The binder covers a largely nonpolar patch of thioredoxin, where a loop carrying leucine, proline and phenylalanine lies beside the C-terminal helix and the tyrosine that ends the chain. The target comes from a bacterium of the Terrabacteria group, and the binder is a nanobody of 119 residues.

Target sequence: MAIQYVDDESFKEQIKEGFVIVDFFSTTCVPCKAFSRILEELDAELPFINIVKVNTTDYPKLGKENRIFGVPTVQFYKDGEKKFEHVGVMEVEEIKEKITEFMY

Starting nanobody: QLQLVESGGGLVQPGGSLRLSCEASGSISRILTMAWYRQAPGKQRELVAWITSGGSTKYADSVKGRFTISRDNAKNTVYLQMNSLRPEDTAIYYCAAFVIESSTIAKHWGKGTPVTVSS

Computed backbone of the complex, before any changes:
């Protein structure tokens, strides 16, 4: 599964089971662009990791419901439960370390 | 240490079939996912298919409907059934395993098995 962009309804479907990395971003956010490239590198390296992207400009309800006050914000979900949250950019190796911590 | 050994490659006519095998041995308990990649001459190595330890699968668009990845956990072996082969499927096929090692995820490669599809 490659990187998927979601709306209000597909977000719920994508996070409800399995391990999912969610990136909340906005259209005009410069550090979000850098983080998107990091996530593309992660996806190329670990193609079996599910990555979901939420555009908070297009879907402000999702940003509000998830209490997103800064972008980029990354969250890890396992079987519908949020396990980890980080505000700001993370490097690929940091993400991989957190995956090993929360994926099981 | 983890070792991956591919087999089953060869020369086949267009429209034919081959079944590739990848046997994992050694430190296999931490494998998250196994995959097949391929590399045609002069091209970059590309993902063909993957299968997780739980059995979820995914395929490159170029092989969907023609290739099937499967797993035999008792033999620690992953298979790639390749049907309706085309000349553009000609490549060295590599097995890969994604393994948890020292707080990260590492990728291990097999040595590859060549596949040639030609008249």
């Amino acid at each position: 599964m490659a990187i998927q962009y979601v709306d209000d309804e597909s977000f719920k479907e994508q996070i409800k089971e399995g391990f999912v990395i969610v990136d909340f971003f906005s259209t005009t956010c410069v550090p979000c662009k850098a983080f998107s490239r990091i996530l593309e590198e992660l996806d190329a390296e670990l193609p079996f990791i599910n990555i979901v992207k939420v555009n908070t400009t297009d879907y402000p309800k999702l940003g509000k419901e998830n209490r997103i006050f800064g972008v980029p914000t990354v969250q890890f979900y396992k079987d519908g439960e949020k396990k980890f949250e980080h505000v700001g950019v993370m490097e690929v190796e940091e993400i991989k370390e957190k995956i090993t911590e929360f994926m099981y | 240490q983890l070792q991956l050994v591919e087999s089953g490659g060869g020369l086949v006519q267009p429209g034919g079939s081959l079944r590739l095998s990848c046997e994992a041995s050694g430190s296999i308990s931490r494998i998250l996912t196994m995959a097949w990649y391929r590399q045609a001459p002069g091209k970059q190595r590309e993902l063909v298919a993957w299968i997780t330890s739980g059995g979820s699968t995914k395929y490159a668009d170029s092989v969907k409907g023609r290739f099937t990845i499967s797993r035999d956990n008792a033999k620690n072996t992953v298979y790639l059934q390749m049907n309706s082969l085309r000349p553009e499927d000609t490549a060295i096929y590599y097995c890969a395993a994604f393994v948890i090692e020292s707080s990260t995820i590492a990728k291990h490669w097999g040595k590859g098995t060549p596949v040639t599809v030609s008249s």

Every structure and outcome here comes from computation, and none has been measured at the bench. Residues are numbered sequentially along each chain, without an antibody numbering scheme.

At the start, the target's Phe48 is surrounded by the binder's Leu32 and Thr33 from CDR1, Trp50 from CDR2 and Phe98 from CDR3. The binder's framework Leu47 rests on target Pro47, and its Ile100 on target Tyr104. Each variant is built on and compared with the template, meaning the best design so far.

Our model suggests that L32P with I105L severely hinders recognition of the target. In the template, binder Leu32 lies against target Phe48 and Tyr104, and Ile105 in CDR3 against target Leu46 and Ile99. The variant cannot be placed reliably, so its contacts are unknown. Proline may distort CDR1, but its effect cannot be separated from that of the leucine.

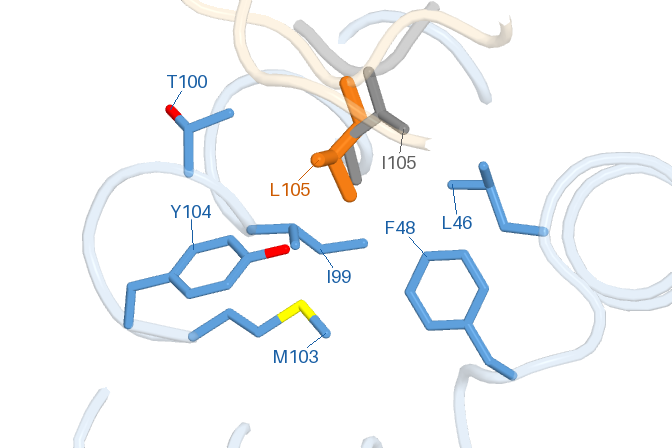
I105L is shown near target Leu46, Phe48 and Ile99, with the old side chain gray, the new one orange and target residues blue. Dashes in these pictures mark polar contacts in a single prediction; the text follows the consensus of the predictions, so the two can differ.

The variant with L32F and F98H is predicted to be a much worse binder than the template. Binder Phe98 normally spans target Leu46, Pro47 and Phe48, and with these replacements no dependable arrangement emerges. Histidine is probably too polar for that loop, while a ring at binder position 32 could crowd target Phe48 and Tyr104.

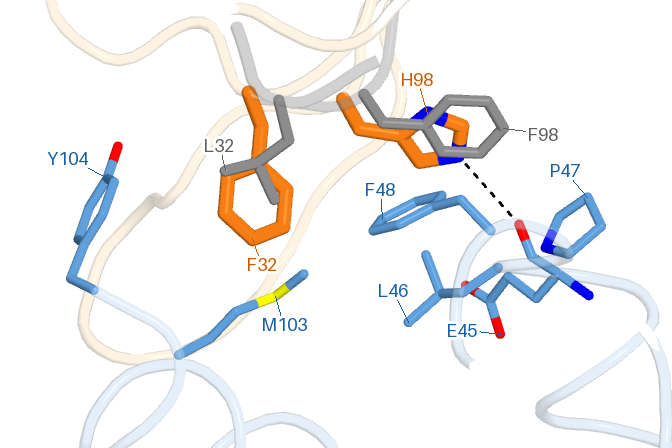
F98H and L32F are shown with target Leu46, Pro47, Phe48 and Tyr104.

Judged against the template, K58I confers diminished binding in the prediction. Lys58, in the binder's CDR2, touches target Met1 at the rim of the site, whereas the isoleucine variant has no clear docking position. A branched, nonpolar side chain may be poorly suited to a spot that is probably partly in water.

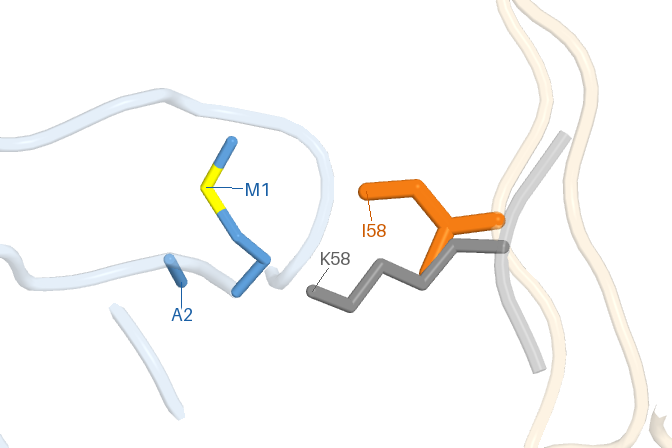
K58I is shown beside target Met1 and Ala2.

L32I and S103G, when placed in the template, favorably shift predicted binding. Binder Ile32 keeps the leucine's contacts with target Phe48 and Tyr104. In CDR3, Ser103 only grazes target Lys96, Glu97 and Thr100, while Gly103 forms a backbone hydrogen bond to Thr100. Losing the side chain plausibly lets the loop settle against the helix, although this pair alone cannot assign the credit. Both replacements are carried forward.

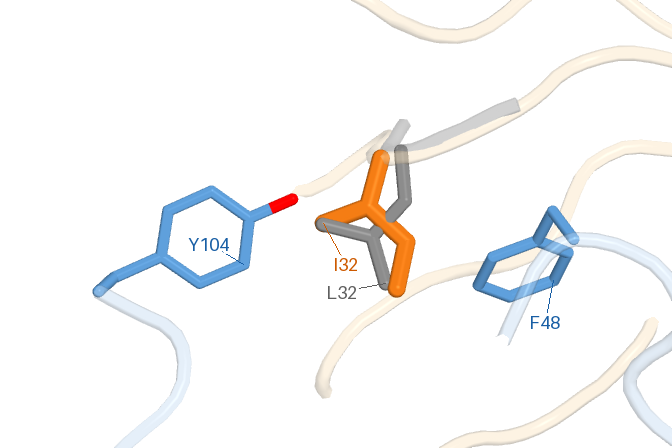
L32I is shown with target Phe48 and Tyr104.

T33L with G103S is expected to render the binder less potent than the template. Binder Leu33 still meets target Phe48, but the restored serine trades the hydrogen bond to target Thr100 for a contact with Glu97. Binder Trp50 also comes away from target Pro47, perhaps displaced by the larger leucine. Either loss could matter.

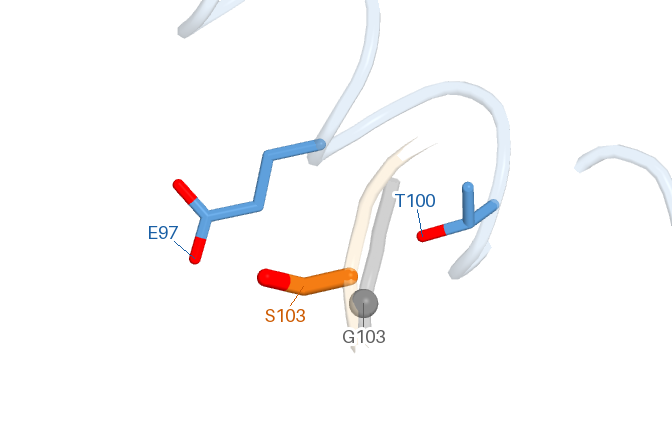
G103S is shown with target Glu97 and Thr100.

Our model suggests that I32L, T33F and T52N together greatly impair recognition. In the template, binder Ile32 and Thr33 both touch target Phe48, while Thr52 in CDR2 has no consistent partner. The variant yields no trustworthy complex. Since leucine already fits at position 32 in the starting design, the bulky Phe33 is a likelier cause, though Asn52 may contribute.

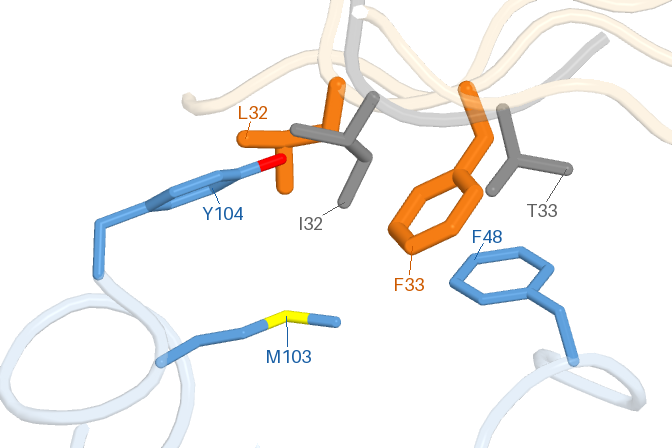
I32L and T33F are shown with target Phe48, Met103 and Tyr104.

The variant carrying I32Y, F98S and I105P looks, as modelled, like a far worse binder than the template. Its position on the target is unresolved. Serine removes the ring that covers target Leu46, Pro47 and Phe48, and tyrosine adds bulk near Tyr104. Binder Ile105 makes a backbone hydrogen bond to target Lys96 in this template, which proline, with its constrained backbone and no amide hydrogen, could disrupt.

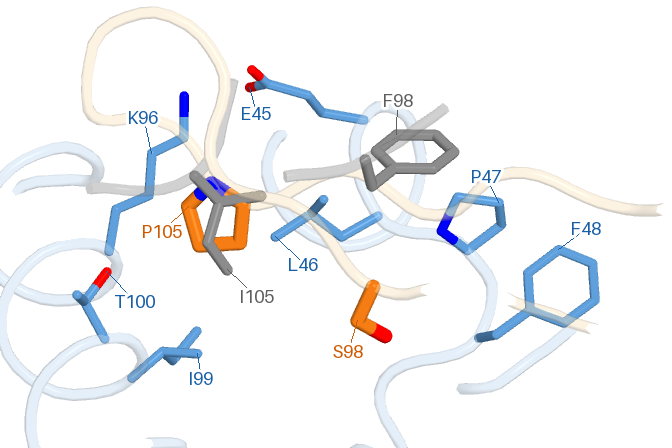
I105P and F98S are shown with target Leu46, Pro47, Phe48, Lys96 and Ile99.

Judged against the template, K58N confers improved predicted binding. Binder Lys58 lies against target Met1 and hydrogen-bonds to its backbone, yet Asn58 makes no lasting contact, so the contacts do not explain the gain. Taken with K58I, the result hints that a small polar residue suits this rim and that holding Met1 is dispensable. Asn58 joins the template.

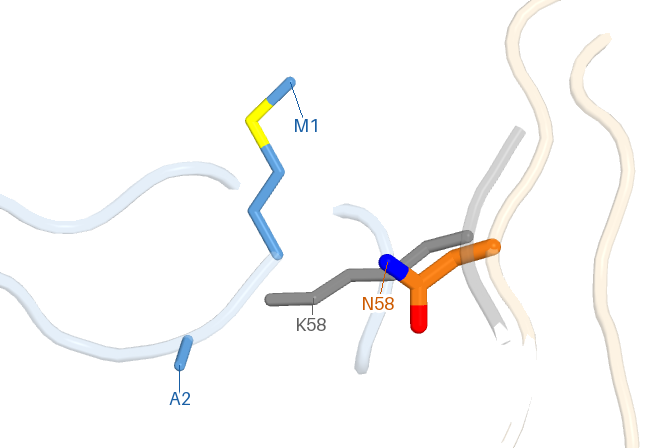
K58N is shown beside target Met1 and Ala2.

I28V, when placed in the template, leaves computed binding about where it was. Neither side chain at this CDR1 position steadily engages the target. The backbone hydrogen bond from binder Ile105 to target Lys96 drops out at no evident cost. The template keeps Ile28.

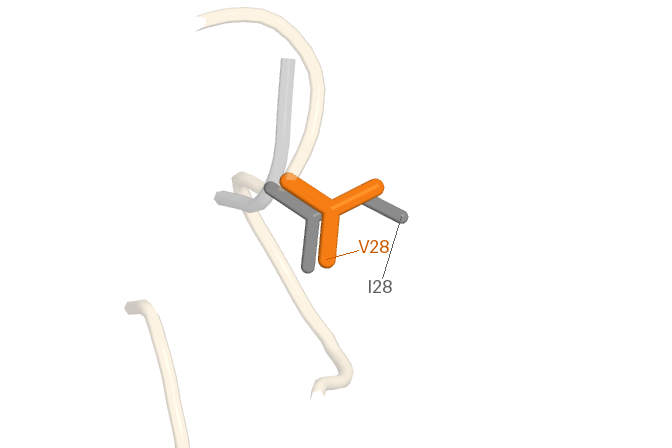
I28V is shown with no target residue near enough to draw.

I32A, T33K and G103E together are expected to leave the binder much less potent than the template. No reliable binding mode is found, so any explanation is tentative. Alanine offers less surface to target Phe48 and Tyr104, and lysine brings a long, charged chain up to Phe48. Glutamate replaces the glycine bonded to target Thr100 and could be repelled by nearby Glu97.

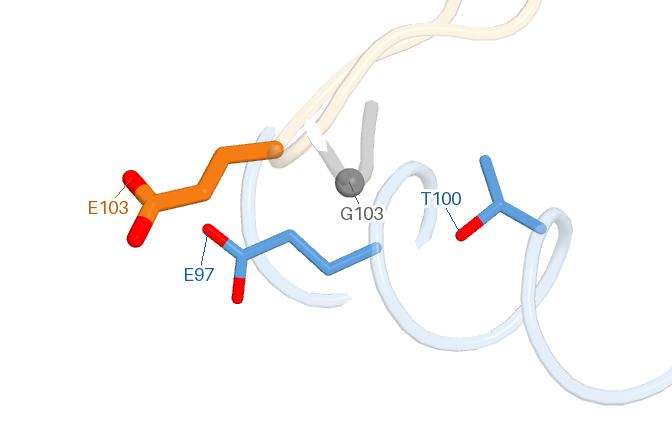
G103E is shown near target Glu97 and Thr100, with the variant laid onto the earlier design's pose.

Our model suggests that I28V, T33A and W50Y together enhance recognition of the target. The partners are unchanged: binder Ala33 touches target Phe48, binder Tyr50 covers Pro47 and Phe48, and Val28 stays out of the interface. I28V alone made little difference, which points to one or both of the other replacements. Smaller side chains may seat the target's ring more comfortably. All three enter the template.

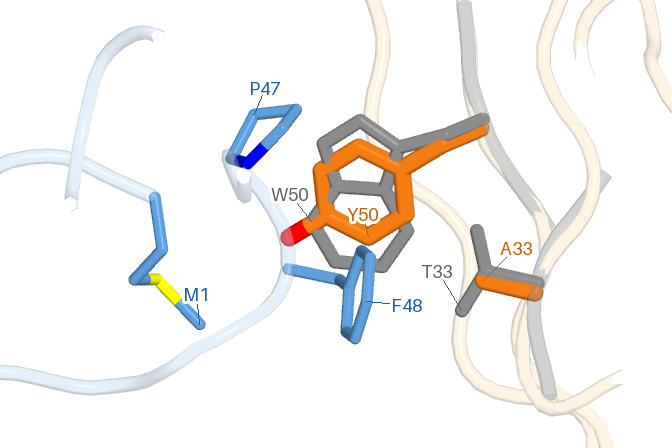
W50Y and T33A are shown with target Met1, Pro47 and Phe48.

The variant with Y50F and I105L is predicted to be a worse binder than the template. Binder Phe50 retains target Pro47 and Phe48. Binder Leu105 keeps target Leu46 and Ile99 and adds Thr100, but loses the backbone hydrogen bond to Lys96. A new contact and hydrogen bond from binder Lys107 to target Glu45 do not compensate. Because the Lys96 bond also vanished harmlessly with I28V, the leucine's shape or the missing tyrosine hydroxyl may matter more.

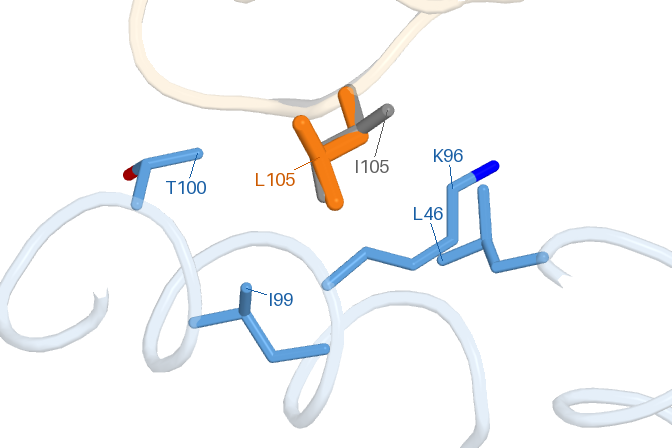
I105L is shown with target Leu46, Lys96, Ile99 and Thr100.

Judged against the template, A33D, F98L and I105L confer sharply diminished predicted binding. The model cannot settle on a placement for this variant. Aspartate would put a charge against target Phe48, where shedding its water should be costly. The two leucines also reshape the binder surface facing target Leu46, so no single replacement can be blamed.

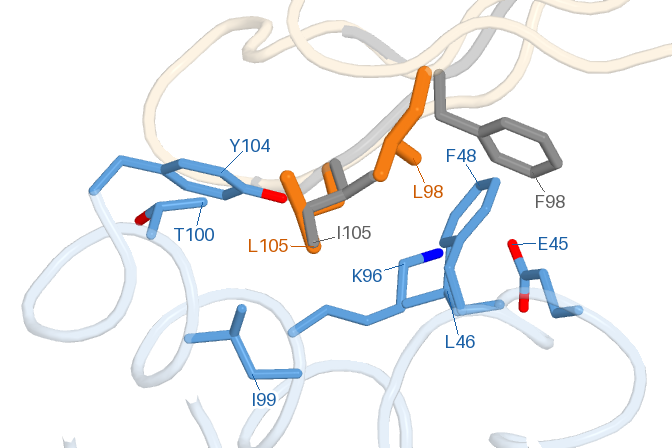
I105L and F98L are shown with target Leu46, Phe48, Lys96 and Ile99.

I32L, when placed in the template, leaves modelled binding essentially unchanged. Binder Leu32 touches target Phe48 and Tyr104 as isoleucine does, and also reaches Met103. This suggests that Gly103 supplied the earlier gain from L32I with S103G, although the surrounding residues have since changed. Ile32 stays.

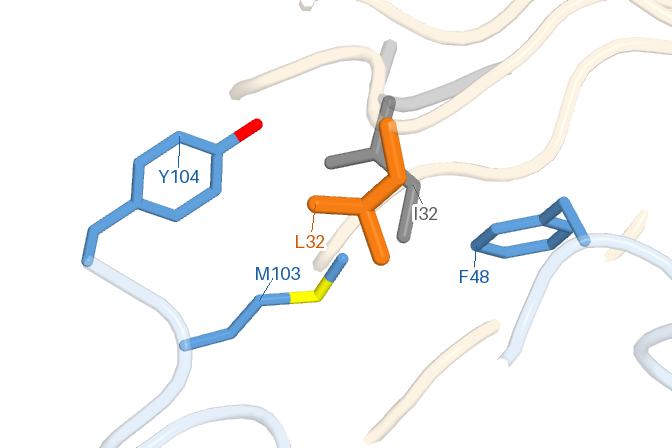
I32L is shown with target Phe48, Met103 and Tyr104.

A33L is expected to render the binder far less potent than the template. Binder Leu33 still contacts target Phe48, but binder Tyr50 parts from target Pro47. The same contact disappeared in the variant containing T33L, and here the leucine is the only change. Bulk at position 33 apparently pries the neighbouring aromatic ring away from the target loop.

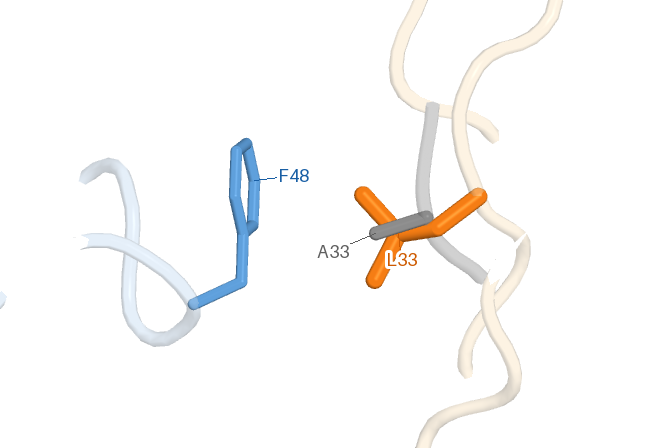
A33L is shown with target Phe48.

Our model suggests that I32M enhances recognition of the target. Binder Met32 keeps target Phe48 and Tyr104, while binder Ile105 gains packing against target Lys96 and Thr100. The flexible, unbranched methionine may fit between the two rings in a way that lets CDR3 sit closer to the helix. Met32 is carried forward.

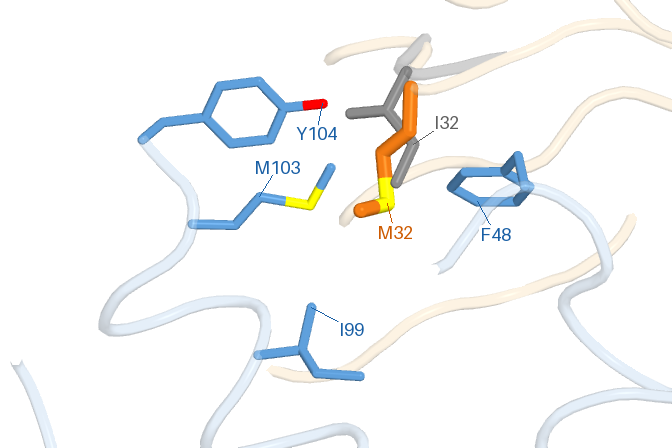
I32M is shown with target Phe48, Ile99, Met103 and Tyr104.

The variant with Y50W, G103N and I105F looks, in the prediction, like a much worse binder than the template. Binder Trp50 keeps target Pro47 and Phe48, but Asn103 merely brushes target Glu97 and Thr100, without the glycine's hydrogen bond. Binder Phe105 reaches target Phe48 while giving up both packing and hydrogen bonding with Lys96, and binder Phe98 loses target Leu46. The larger side chains probably push CDR3 out of place.

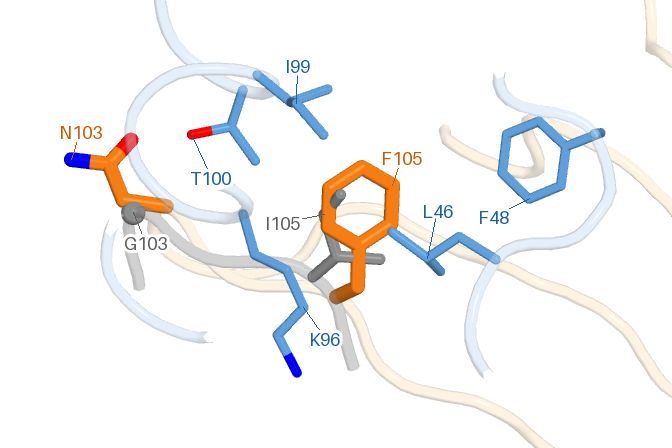
I105F and G103N are shown with target Leu46, Phe48, Lys96, Ile99 and Thr100.

The best design overall carries I28V, L32M, T33A, W50Y, K58N and S103G relative to the start. It is predicted to bind far better than the starting nanobody, and its interface is modelled with confidence.

Final nanobody: QLQLVESGGGLVQPGGSLRLSCEASGSVSRIMAMAWYRQAPGKQRELVAYITSGGSTNYADSVKGRFTISRDNAKNTVYLQMNSLRPEDTAIYYCAAFVIESGTIAKHWGKGTPVTVSS

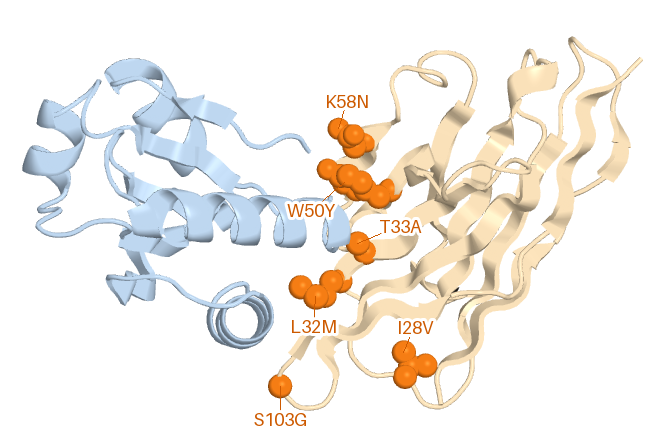
The whole final complex is shown with the target pale blue, the binder pale orange and the side chains that differ from the start as orange spheres.

The predictions favor a snug, uncharged pocket around the target's Pro47 and Phe48. On the binder, that means methionine at position 32 ahead of isoleucine or leucine, a small residue such as alanine at 33, and aromatic rings at 50 and 98. Tyr50 and Phe98 are the best-supported choices, though neither position is varied alone. Binder Leu47 and Thr52 complete the pocket, and binder Arg30 and Ile100 join Met32 against target Tyr104.

Along the target helix, the predictions favor binder Gly103, whose backbone bonds to target Thr100, and binder Ile105, which lies against target Leu46, Lys96, Ile99 and Thr100. At the rim, asparagine suits binder position 58 better than lysine or isoleucine. The clearest thing to avoid is bulk at binder position 33. Charge at 33, proline at 32, larger residues at 103 and departures from Phe98 or Ile105 also accompany weaker predicted binding, but that evidence comes only from combined replacements.